Interviewer: What is the target?

Designer: It is the ribosomal silencing factor RsfS from Bacteroidota, paired here with a 65-residue minibinder. Every structure and effect on binding is a computed, presumably reasonable guess rather than a measurement.

Interviewer: The target sequence is: MDKNKSSELSTRLSEVVVYGMQEKKANEIVRLDLRNINSSVSDYFVICHADSHIQAHAIAKSVEDEVYKAFGQDPQFKEGQGTGEWLILDFVDVVVHIFKKEQRTLYAIEDLWGDAQIQDFQSA

The binder starts as: RYERRRRELIREGRQAMEDAARWRERRAGDGEDPEEVQLTFRAAVISAMRDYFEAMERLHEEEQQ

Co-folded model of the target and the binder:
Amino acid sequence: MDKNKSSELSTRLSEVVVYGMQEKKANEIVRLDLRNINSSVSDYFVICHADSHIQAHAIAKSVEDEVYKAFGQDPQFKEGQGTGEWLILDFVDVVVHIFKKEQRTLYAIEDLWGDAQIQDFQSA
Amino acid sequence: RYERRRRELIREGRQAMEDAARWRERRAGDGEDPEEVQLTFRAAVISAMRDYFEAMERLHEEEQQ
Repeated sequence: MDKNKSSELSTRLSEVVVYGMQEKKANEIVRLDLRNINSSVSDYFVICHADSHIQAHAIAKSVEDEVYKAFGQDPQFKEGQGTGEWLILDFVDVVVHIFKKEQRTLYAIEDLWGDAQIQDFQSA
Repeated sequence: RYERRRRELIREGRQAMEDAARWRERRAGDGEDPEEVQLTFRAAVISAMRDYFEAMERLHEEEQQ
């Protein structure tokens, strides 16, 4: 009931994140639904990878801009800006992960949350 | 072997996150400030993720030797 309204807001936030990723042609956009996992910090992770660190930063900027436009919300914190190998944008209910492709394969973040329901989104 | 060690790291990372969740549940039962408990819990999960990524990097570097 009231949980459905809160879940709807976080779902909408995650969809805006996906749109921001699509705007910069992020690769293999995946959303992990973590709402049934007790050890999760958020309702969703949204994950993609970039072909270069320049594209990774462009994706991150696009996501930040689109979320701010839709919700007036900046990330609570950001990490990984120096290397561009793993960028994290924490919007509390949704955490965004942008990897270089090699790091995405190495880290296997989806396996770390292997009980999550996974949804794939088309790249733009 | 590389793949066996990789699966062990995934399991250990999951365990660390589950341990943080159990800690949060116990603190919620103690009547502590929910906002402080949540901030500490989030920090613990993020730290566990960082430790896991660093361990995977070390495993990868060892394979490259």

Where do they meet?

Designer: Binder helix 1 lies against target N38, S39 and D111 to W113. Helix 2 runs from the target loop around V41, across strand residues including F45, W86 and D90, to L106 and Y107. Each candidate alters the parent sequence, meaning the best design so far.

Interviewer: What happens with I10K+F53W?

Designer: The pair is predicted to be deleterious. In the parent sequence, binder I10 rests against target D111, and binder F53 sits among target W86, F99, Y107 and I109. Tryptophan may be too bulky there, but the candidate has no reliable modelled placement, and neither swap can be singled out. Both are dropped.

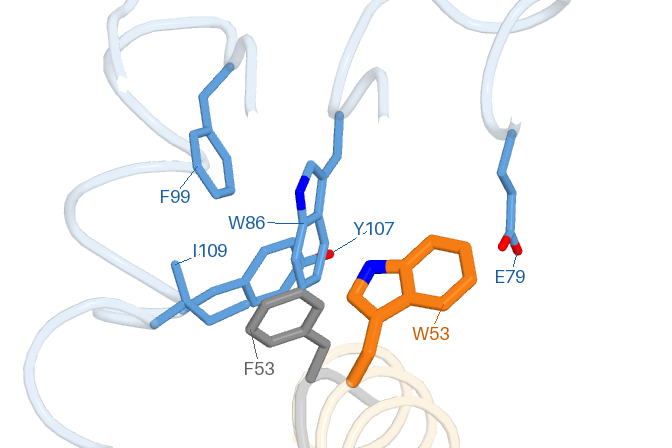
F53W is shown with the old side chain in gray, the new one in orange, and target W86, F99, Y107 and I109 in blue. In every panel, a dashed line is a polar contact in that particular model; some don't hold up in repeat predictions, and the text doesn't count them.

Interviewer: And E57D?

Designer: That is predicted to be neutral. On helix 2, glutamate touches and hydrogen-bonds to target Y107, and the shorter aspartate does likewise. It also avoids the nearby negative charge of target E85, to no evident advantage, so E57 stays.

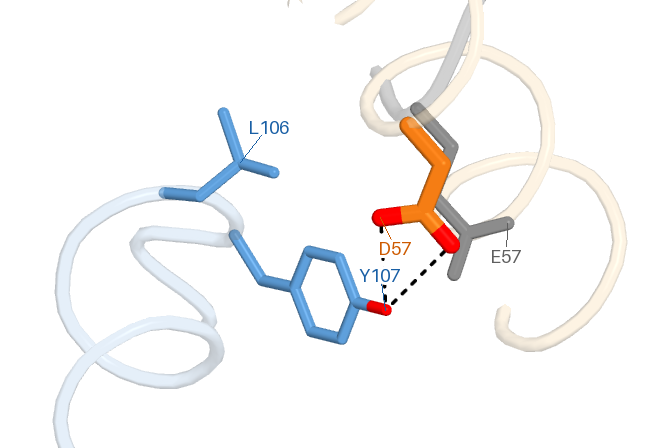
E57D is shown beside target L106 and Y107.

Interviewer: How does R24Q fare?

Designer: The prediction is neutral. Arginine reaches from helix 1 to hydrogen-bond with the backbone of target N38, whereas glutamine finds no lasting partner. That bond seems dispensable here, though the parent sequence keeps R24.

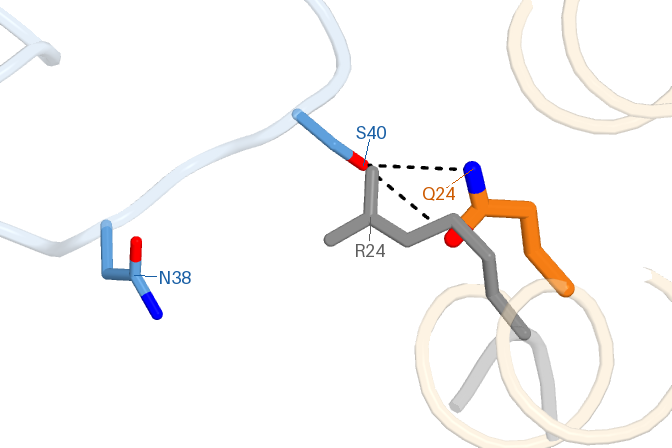
R24Q is shown near target N38 and S40.

Interviewer: What about R14L+R42D?

Designer: It is predicted to be strongly deleterious. Binder R14 normally hydrogen-bonds to the backbone of target D111, while binder R42 bonds to the backbones of target V41 and V92 and forms a salt bridge with D90. Leucine's side chain cannot hydrogen-bond, and aspartate could repel D90. Either might matter, but the modelled complex is too uncertain to say. Neither is kept.

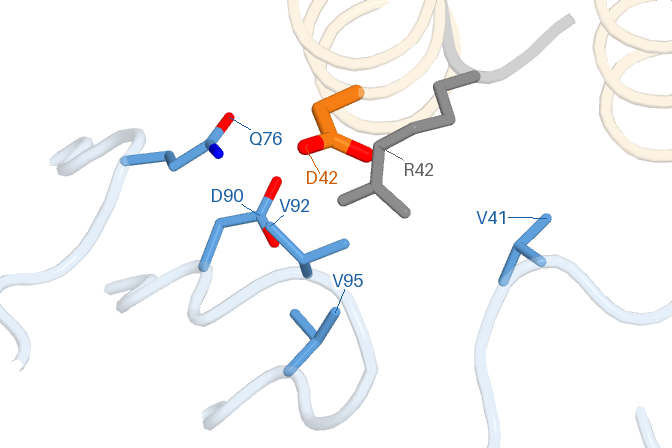
R42D is shown with target V41, D90 and V92.

Interviewer: What does I10K+F53A do?

Designer: This pair is predicted to be beneficial and enters the parent sequence. Lysine turns a simple contact with target D111 into a salt bridge. Alanine still touches target W86 and Y107, giving up F99 and I109. Since I10K also accompanied F53W, alanine appears to suit this spot better than tryptophan, perhaps by avoiding crowding. Which swap supplies the gain over the start remains unresolved.

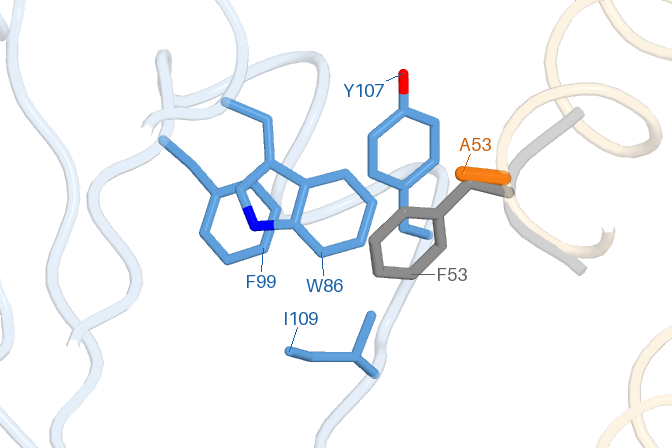
F53A is shown among target W86, F99, Y107 and I109.

Interviewer: And M17F?

Designer: It is predicted to be beneficial, so it is carried forward. On helix 1, methionine lies against target L112 and W113, while phenylalanine meets V41 and W113. A rigid aromatic ring may fill this hydrophobic patch better. The binder also shifts, moving its R14 hydrogen bond from the backbone of target D111 to that of L112, so the effect may extend beyond the ring.

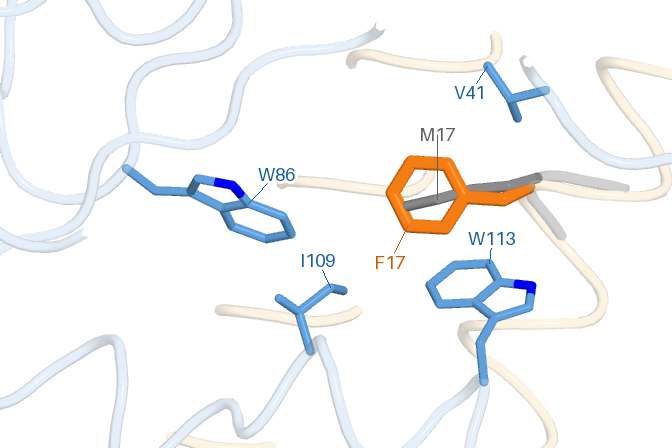
M17F is shown with target V41 and W113, with the old binder laid onto the new pose.

Interviewer: How about R14Y+Y52F?

Designer: Together they are predicted to be strongly deleterious. Tyrosine at binder position 14 still hydrogen-bonds to the target backbone, but lacks the salt bridge that arginine now makes with target D115. Phenylalanine at binder position 52 loses tyrosine's bond to the backbone of target Y107. The binder moves, and its K10 loses the salt bridge to target D111. These polar losses plausibly add up, and the parent sequence stands.

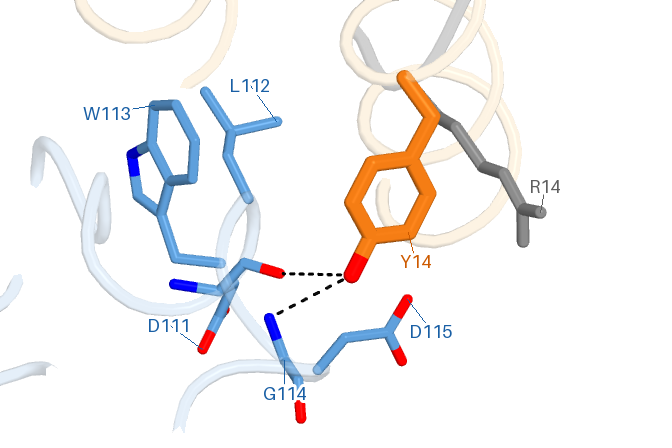
R14Y is shown with target D111, L112, G114 and D115, with the old binder laid onto the new pose.

Interviewer: What comes of R14F+E18N?

Designer: This candidate is predicted to be strongly deleterious and is set aside. In the parent sequence, binder R14 bonds to the backbone of target L112 and pairs with D115, while binder E18 touches target S39. Phenylalanine cannot supply arginine's polar interactions, a possible cause. However, the new contacts cannot be placed with confidence, and E18N may contribute.

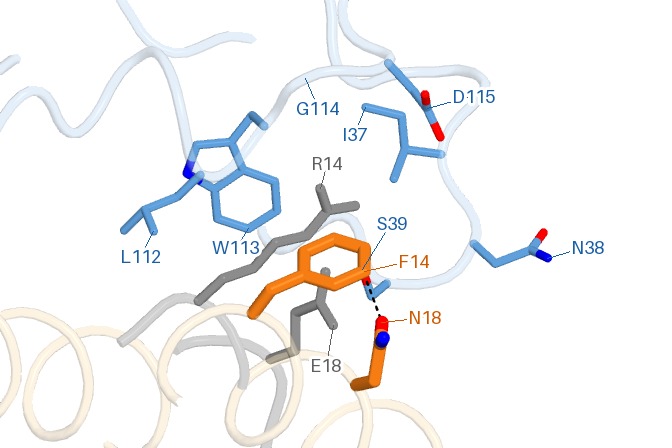
R14F+E18N is shown with target N38, S39, L112, W113 and D115.

Interviewer: What about I46F?

Designer: The swap is predicted to be beneficial and joins the parent sequence. Isoleucine on helix 2 touches target E79, whereas phenylalanine settles against V41, D90 and V95. The valines probably give a hydrophobic side chain more suitable company. The binder shifts too: its R14 returns to the backbone of target D111, leaving D115, and its R24 regains the backbone of target N38.

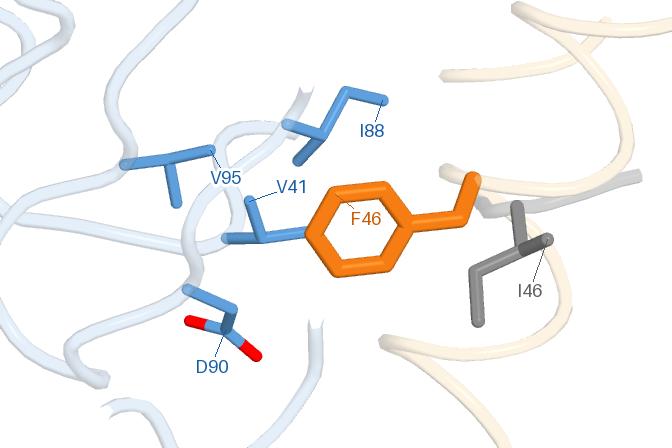
I46F is shown with target V41, I88, D90 and V95, with the old binder laid onto the new pose.

Interviewer: And R24S+R42H?

Designer: That combination is predicted to be strongly deleterious. Serine loses binder R24's bonds to target N38. Histidine still touches target V41 and hydrogen-bonds to D90, but the salt bridge and the bonds to the V41 and V92 backbones disappear. The neutral R24Q points suspicion toward R42H, although that involved a different swap and an earlier parent sequence. Both arginines stay.

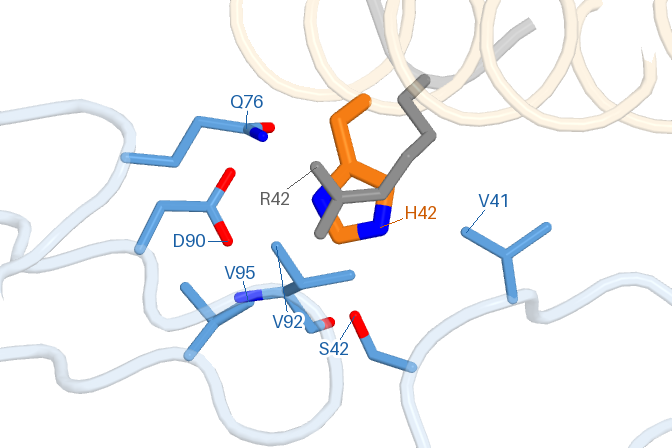
R42H is shown with target V41, D90 and V92.

Interviewer: How does M56F do?

Designer: It is predicted to be strongly deleterious. Methionine on helix 2 nestles against target L106, which phenylalanine only grazes. Binder K10 also loses its packing with target L112, as does binder Y52 with target Y107. A flexible chain may fit where a rigid ring disturbs the seating, so M56 remains.

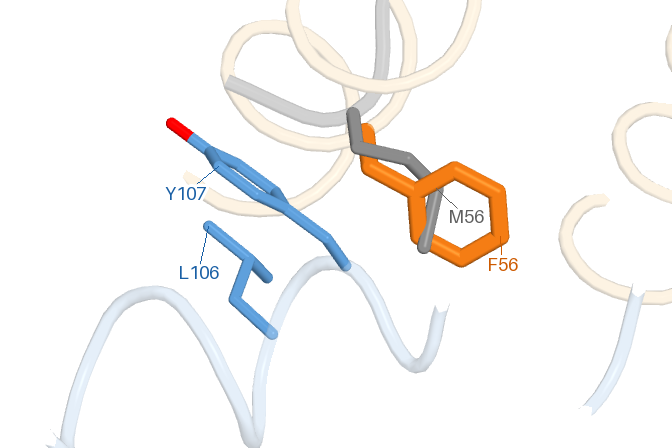
M56F is shown beside target L106 and Y107.

Interviewer: What does G13A change?

Designer: Its predicted effect is neutral. Glycine on helix 1 has no consistent target partner, and alanine's methyl group reaches target L112. Meanwhile, binder F46 loses touch with target D90. The added contact brings no clear net gain, and the swap is not adopted.

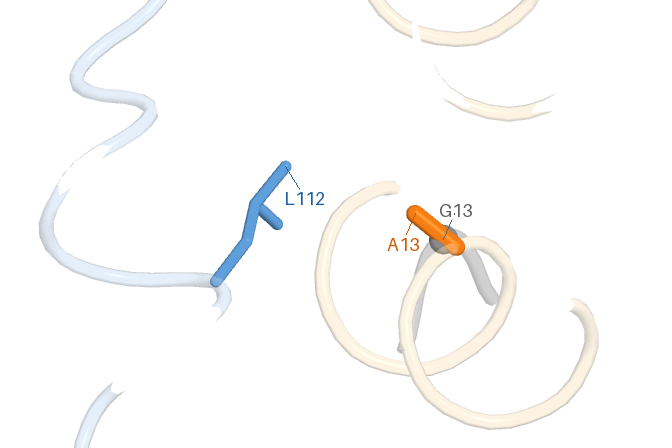
G13A is shown next to target L112.

Interviewer: And K10L+A43G?

Designer: The pair is predicted to be deleterious and is dropped. Leucine keeps lysine's contacts with target D111 and L112 but cannot form the salt bridge. Binder position 43 makes no persistent target contact either way, yet glycine could loosen helix 2. Lost charge pairing, a less stable helix or both could be responsible.

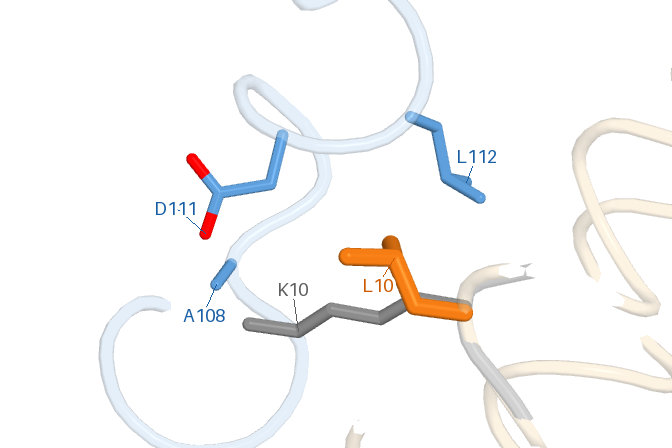
K10L is shown with target A108, D111 and L112.

Interviewer: What happens with L39R?

Designer: This one is predicted to be neutral. Leucine on helix 2 merely brushes target Q76, and arginine settles on no partner. The position seems peripheral, and the parent sequence is unchanged.

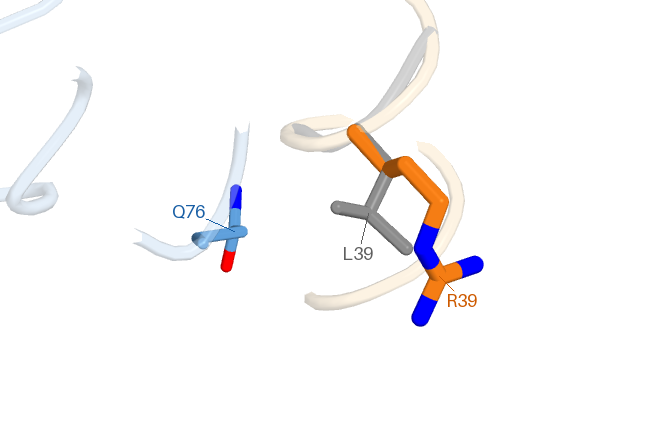
L39R is shown near target Q76.

Interviewer: How about F46L?

Designer: Leucine is predicted to be deleterious. It maintains none of the ring's contacts with target V41, D90 and V95. As isoleucine also trails phenylalanine, hydrophobicity alone seems insufficient, and the ring's reach and shape probably matter. F46 stays.

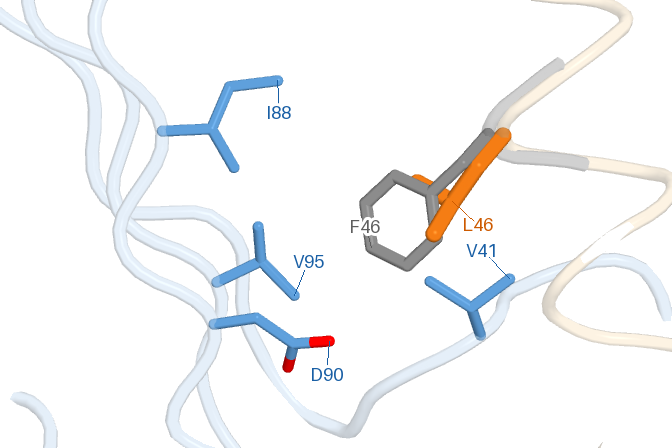
F46L is shown with target V41, I88, D90 and V95.

Interviewer: And Y52F by itself?

Designer: It is predicted to be deleterious, so Y52 is retained. Removing the hydroxyl eliminates the bond to the backbone of target Y107. The ring also loses contact with Y107 and I109, keeping only L112, which suggests that the hydroxyl holds it in position.

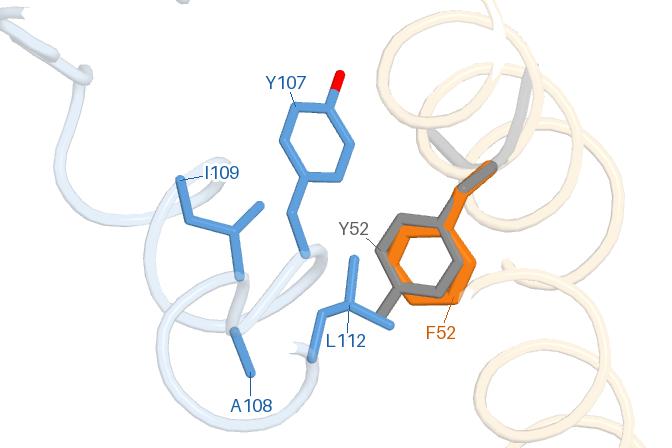
Y52F is shown with target Y107, I109 and L112.

Interviewer: Which design is best overall?

Designer: The one carrying I10K+M17F+I46F+F53A, a set predicted to be strongly beneficial relative to the start, with a confidently modelled interface. Its sequence is: RYERRRRELKREGRQAFEDAARWRERRAGDGEDPEEVQLTFRAAVFSAMRDYAEAMERLHEEEQQ

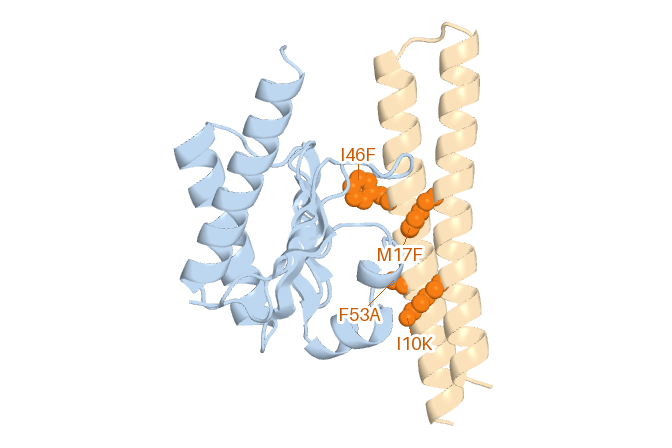
The whole final complex is shown with the target in pale blue, the binder in pale orange, and side chains that differ from the start as orange spheres.

Interviewer: So what does this target want from a binder?

Designer: The predictions favor a hydrophobic center with well-matched shapes. Single swaps support phenylalanine at binder position 17, against target L112 and W113, and at 46, against target V41 and V95. They also support tyrosine at 52 for the backbone of target Y107, and flexible methionine at 56 beside target L106.

Around that center, they favor positive side chains: binder K10 for target D111, binder R14 for the nearby target backbone, and binder R42 for target D90 and the V41 and V92 backbones. Those preferences, like alanine over tryptophan at 53, rest on paired swaps and are less certain. Binder positions 13, 24, 39 and 57 tolerate the single swaps tried. The predictions argue against giving up the positive charges at 10, 14 and 42, shrinking F46, removing the hydroxyl of Y52 or placing phenylalanine at 56.